Mutating a nanobody against an SCP2 domain-containing protein

The target, an SCP2 domain-containing protein, was represented by this sequence: MSDYMSEAMKALNEKMAGADFDGTAKFDVTGEGSFMLDSTGAHAGDGDSDVTLKADADTFRAIFEGDLNPTNAFMSGKLAIDGDMGMAMKLASVLG

The starting nanobody was: EVKLVESGGGLVQPGGSLRLSCAASGFTSSIRVMAWYRQTPGKQRDLVADIGRLGFTRYGDSVKGRFTISRDNTKNTVYLQMNSLKPEDTAVYYCTATESGGNPGEEPLESWGQGTQVTVSS

The two are predicted to dock like this:
């Protein structure tokens, strides 16, 4: 697992601390791989999910560091969303 | 006025080390990403490494394991520790800083320093 992926999962876990998220999401980082989020946190993996978020490494870094709102990333085309849009909206509210 | 001032370049033997510094001043918004690029004559500038506001790093494939980027947000300063230097690392190294854009969908503002020469020669 790359250093970026480890840092991304750590940052996501910190963002999700105290949040109530009971779905599953996949984060597809272009050129790096994917990881999963469920109610227990972020984990390495590439499985089935309620929603998949796809973006390049810089976009996810900006989102997780609080420099880019996920909704703005989606509207500008930097973030692609596939699957359950309700779940995506829940994630956006926690990440934004 | 936005300024990026690089320092720490010089001449070093193969296998040696250098530490580059770049101090940023004059920015009115937070600096999202600080980065080092390098350029040899006749070639495009290549990303060496970058680092996000909270410490997220990325490295170019040719420098992974040899170079380390770090950042001091209280001084708006980025550093590049370059170890195990090779002649292929000879280049002008440029510091960059990317501010948060003002509006959604707007391109980030990217500022560049003047560059510092690193020469690795036997």

The site was largely helical. Binder CDR2 lay against target E65 and reached Y4, E7, A8 and A11, while target D58, R61 and D67 formed salt bridges with the binder. Residues are numbered sequentially along each chain, without an antibody scheme, and all mutations were in the binder. Every structure and binding effect described here was computed, and none was measured.

A script chose the mutations, applying each step to the best design so far, called the incumbent.

Step 1, R58->W, replaced a CDR2 arginine lying near the like charge of target R61. The variant came out behind in the prediction and could not be placed reliably on the target. Any relief from repulsion may have been outweighed by the bulky ring.

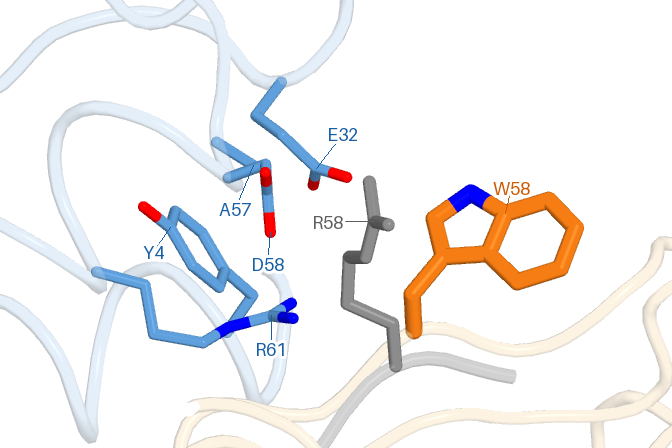
R58->W near target Y4, D58 and R61, with the old side chain gray, the new one orange and target residues blue. Dashes in these pictures mark polar contacts in a single prediction; the discussion ignores those that don't recur across predictions.

Step 2, S100->Y, changed a CDR3 serine that grazed target D67. Computed binding went down, and no dependable pose emerged. There may have been too little room for tyrosine.

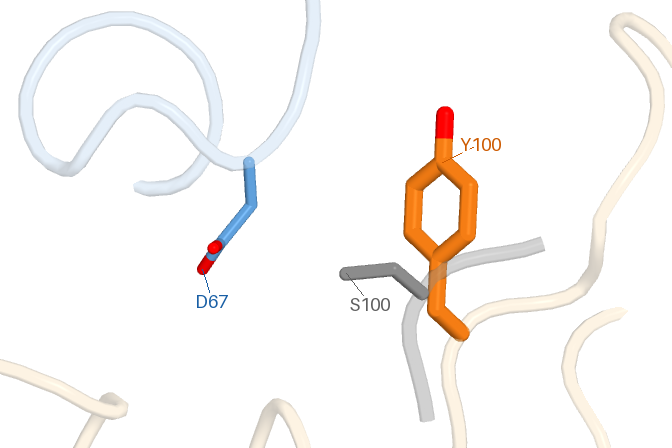
S100->Y beside target D67.

Step 3 paired T57->I with R58->K. The threonine had brushed target Y4 and E7, and the arginine lay near target R61. The pair was predicted to weaken binding and left the pose uncertain. Isoleucine removed a hydroxyl while lysine kept the like charge, but their effects could not be separated.

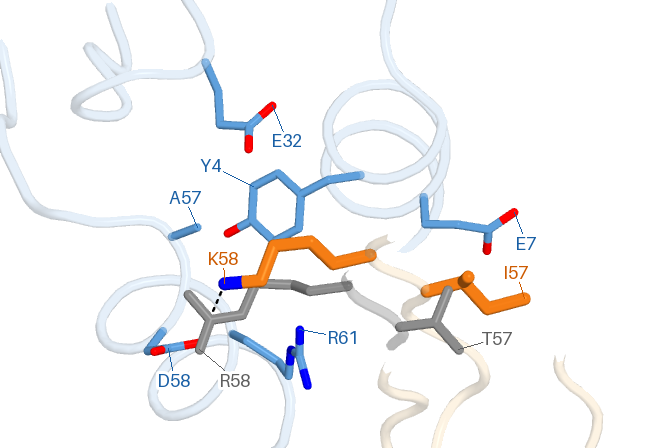
T57->I and R58->K near target Y4, E7, D58 and R61.

Step 4, D50->N, altered the CDR2 aspartate that formed a salt bridge with target R61. It fell behind in the prediction, with no settled pose. Because asparagine is similar in shape but neutral, the charge probably mattered.

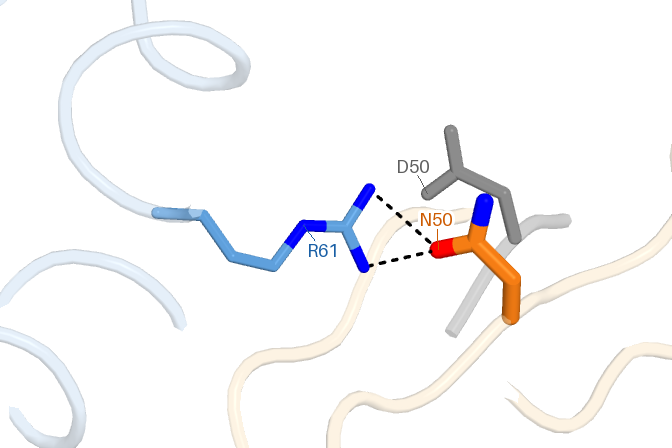
D50->N beside target R61.

Step 5 combined R32->K and G55->A. The CDR1 arginine had bridged to target D58 and rested against D67, while the glycine backbone hydrogen-bonded to target E65. Computed binding dropped, and the new contacts were unclear. Lysine may have bridged less well, or alanine may have strained the CDR2 turn.

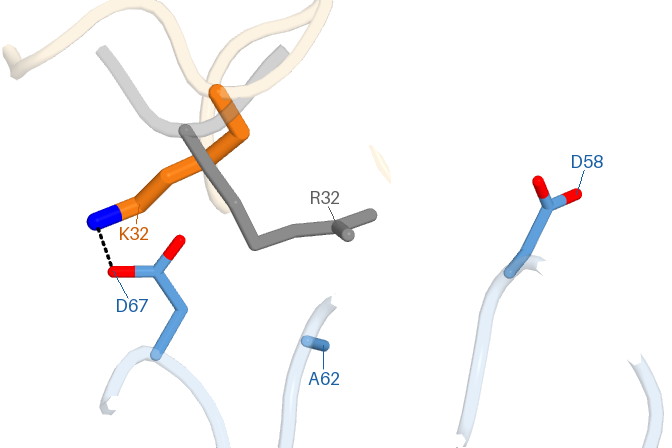
R32->K near target D58, A62 and D67.

Step 6 made R53->H and P104->Q. The arginine had hydrogen-bonded to target E65 and formed a salt bridge with D67, and the CDR3 proline had skimmed target N72. Predicted binding was essentially unchanged, so the starting design remained the incumbent. Histidine kept the E65 bonds and hydrogen-bonded to D67, while glutamine hydrogen-bonded to N72. Either the salt bridge was dispensable or the new bonds offset its loss.

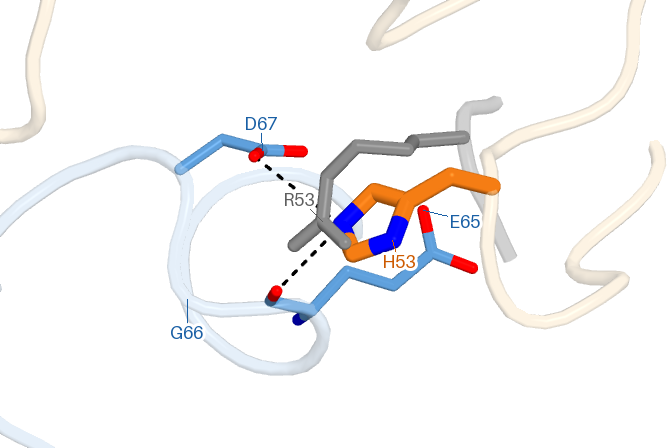
R53->H near target E65, G66 and D67.

Step 7 introduced G52->E and G55->H. Binder G52 had lightly touched target R61 and E65, and G55 had bonded to E65 through its backbone. The prediction put this variant behind and gave it no trustworthy pose. Larger side chains plausibly kept CDR2 from approaching the helix.

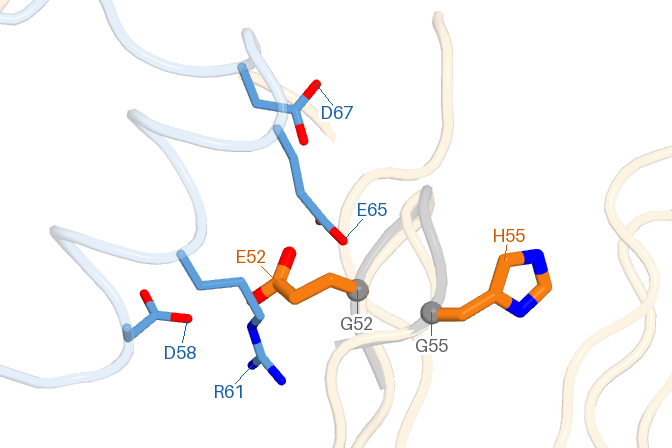
G52->E and G55->H, overlaid on the incumbent's pose, near target D58, R61, E65 and D67.

Step 8 joined R32->T to P104->A, changing the arginine that met target D58 and D67 and the proline that skimmed target N72. The variant came out ahead in the prediction and became the incumbent. Threonine lost the salt bridge but still lay against D67, and alanine settled against N72. Removing proline may have let CDR3 fit more closely, although neither mutation was tested alone.

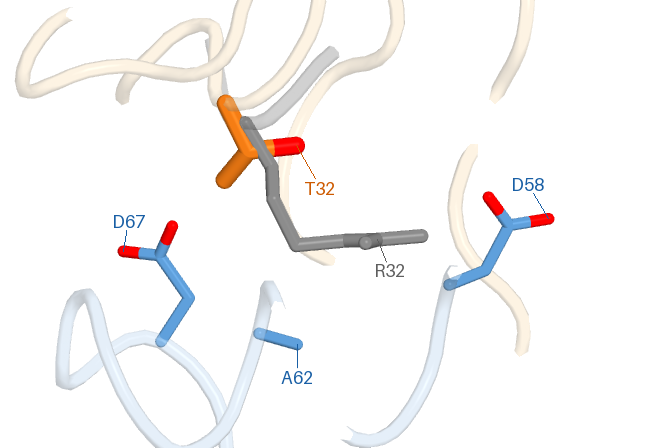
R32->T near target D58, A62 and D67.

Step 9, F56->M, replaced a CDR2 ring lying among target Y4, E7, A8, A11, R61 and E65. It was predicted to strengthen binding and was carried forward. Methionine kept the backbone hydrogen bonds to R61 and E65, gave up A11 and reached target F64. Its flexible, nonpolar chain probably fitted between the helices better than the rigid ring.

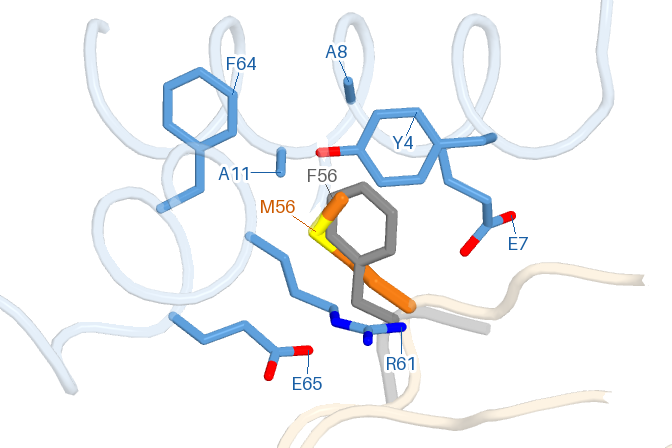
F56->M among target Y4, E7, A8, A11, R61, F64 and E65.

Step 10 made T32->R and G101->F. The threonine had leaned on target D67, whereas the CDR3 glycine had no consistent contact. Computed binding went up, and both mutations entered the incumbent. Arginine restored the salt bridge to target D58, and phenylalanine nestled against target A62, L68 and K78.

Nearby, binder T57 gained hydrogen bonds to target E7, binder R58 traded a salt bridge with target D58 for contact with Y4, and binder D50 no longer lay near the like charge of target D58. Burying the new ring was a plausible benefit, but the arginine and these rearrangements could also have contributed.

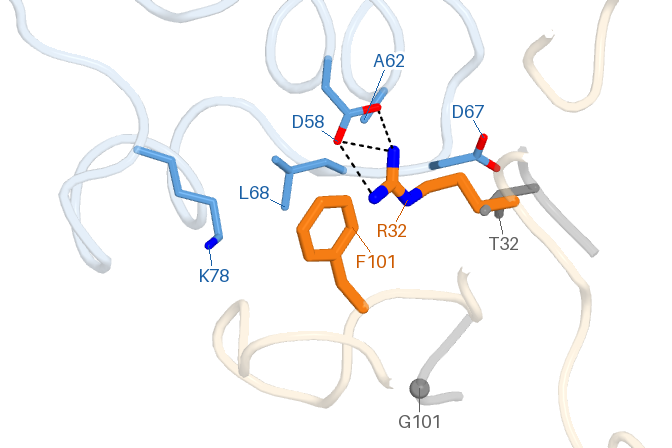
T32->R and G101->F near target D58, A62, D67, L68 and K78.

Step 11, I51->Y, changed a CDR2 residue in marginal contact with target R61. The variant came out far behind in the prediction. Tyrosine made equally little contact, while binder R32 approached the like charge of target R61 and binder R53 pressed against target D67. These shifts did not readily explain so large a loss; the ring may have disturbed the nanobody's own packing.

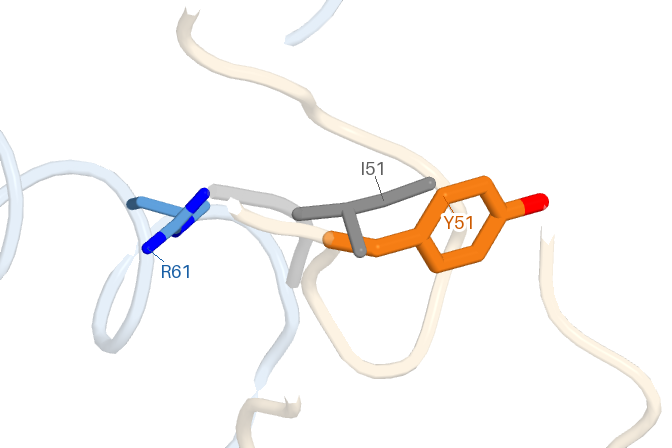
I51->Y beside target R61.

Step 12 combined G55->Y, at the glycine bonded to target E65, with R58->G, at the arginine touching target Y4 near R61. Computed binding fell sharply. Tyrosine kept the backbone bond, but the new glycine only grazed target D3, Y4 and R61, and binder M56 lost target F64. Either mutation might have unseated the methionine.

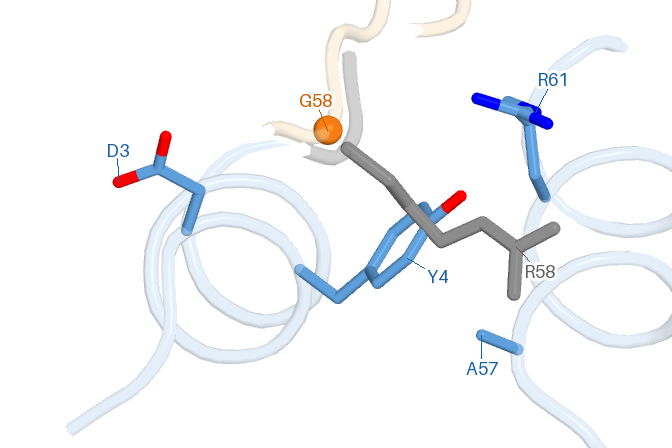
R58->G near target D3, Y4, A57 and R61.

Step 13 made D50->Y and R53->Q. The aspartate had paired with target R61, and the arginine with target D67 and E65. Together they were predicted to weaken binding greatly, and no reliable complex was found. Losing both salt bridges was a likely cause, consistent with step 4, although tyrosine's bulk could have added to it.

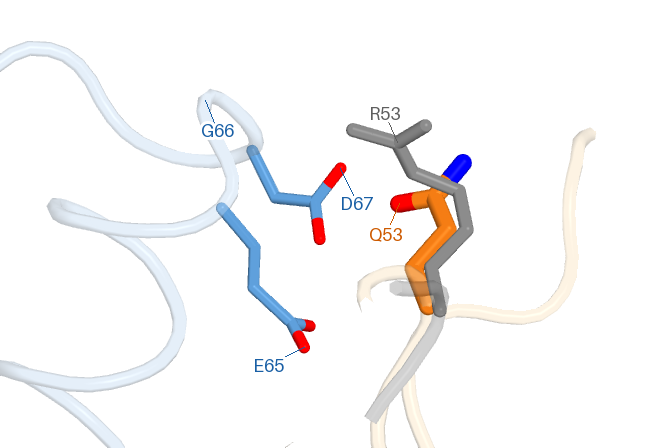
R53->Q, overlaid on the incumbent's pose, near target E65, G66 and D67.

Step 14 paired L54->F with M56->L. Binder L54 had touched and hydrogen-bonded to target E65, and M56 had filled the space between the helices. The prediction placed the pair far behind. Phenylalanine preserved the contacts at position 54, but the new leucine packed against only target E7 and R61, though its backbone bonds survived. Binder R53 also lost its bond to the E65 backbone. Branched leucine may have lacked methionine's reach, but its effect was not isolated.

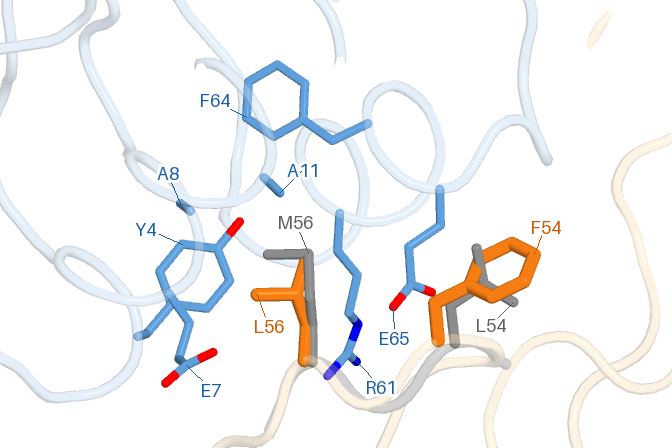
L54->F and M56->L near target Y4, E7, A8, R61, F64 and E65.

Step 15 tried G52->R with M56->L, changing the glycine beside target R61 and E65 and the methionine that reached F64. Computed binding went down steeply, leaving the pose unresolved. Besides any cost of leucine, arginine may have crowded and repelled target R61.

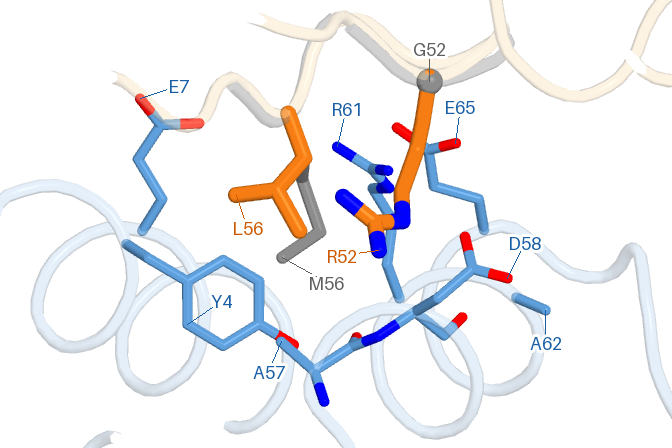
G52->R and M56->L, overlaid on the incumbent's pose, near target Y4, E7, D58, R61 and E65.

Step 16, D50->H, replaced the salt-bridge partner of target R61. It came out far behind in the prediction, without a credible pose. Like asparagine and tyrosine, histidine lacked the negative charge that this position appeared to need.

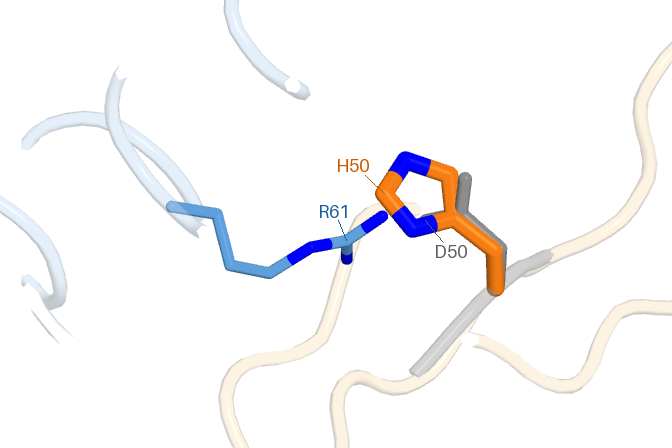
D50->H, overlaid on the incumbent's pose, beside target R61.

Step 17, V33->Y, changed a CDR1 valine resting against target R61. It was predicted to weaken binding severely, and its contacts could not be established. The ring probably exceeded the space beside R61.

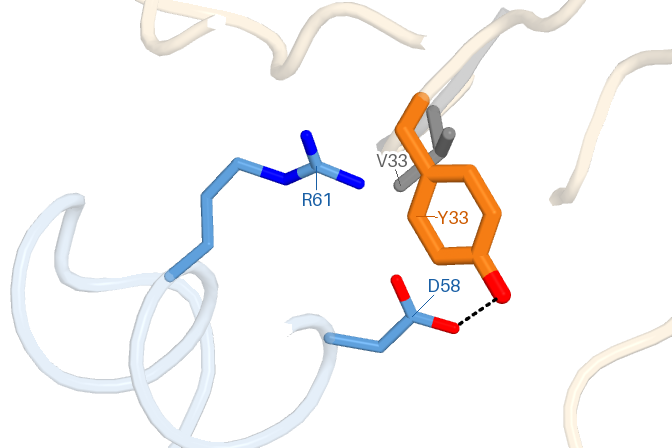
V33->Y near target D58 and R61.

The best design was therefore the incumbent from step 10, which differed from the start by F56->M, G101->F and P104->A, position 32 having returned to arginine. It came out far ahead of the start in the prediction, and its interface was modelled with moderate confidence. Its sequence was: EVKLVESGGGLVQPGGSLRLSCAASGFTSSIRVMAWYRQTPGKQRDLVADIGRLGMTRYGDSVKGRFTISRDNTKNTVYLQMNSLKPEDTAVYYCTATESFGNAGEEPLESWGQGTQVTVSS

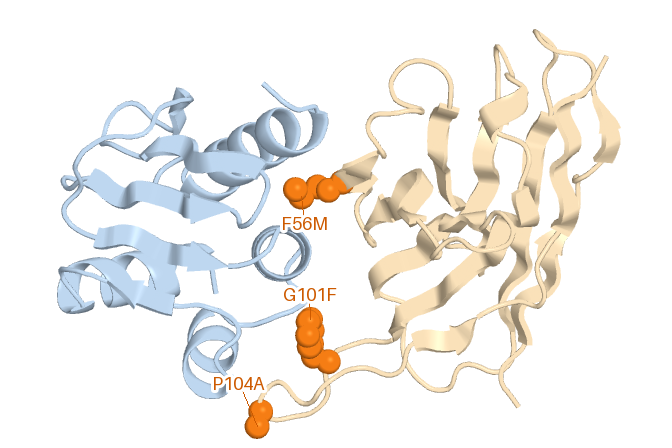
The final complex, with the target pale blue, the binder pale orange and side chains that differ from the start as orange spheres.

Overall, the predictions favored a binder whose CDR2 backbone, from positions 53 to 56, hydrogen-bonded to target E65, with a flexible, nonpolar methionine at 56 reaching target F64. Target R61 was best served by a negative charge at binder position 50 and a compact valine at 33. The favored CDR3 placed an aromatic ring at 101 against target A62, L68 and K78 and carried alanine at 104, although each arrived with another mutation. Binder R32, R53 and E107 made salt bridges to target D58, D67 and K78 respectively, none shown to be essential, while binder T57 and R58 met target E7 and Y4.

The predictions disfavored removing the charge at binder position 50, placing tyrosine at 33, 51 or 100, and placing tryptophan at 58. On the less direct evidence of paired mutations, they also argued for keeping the glycines at 52 and 55 and avoiding leucine at 56.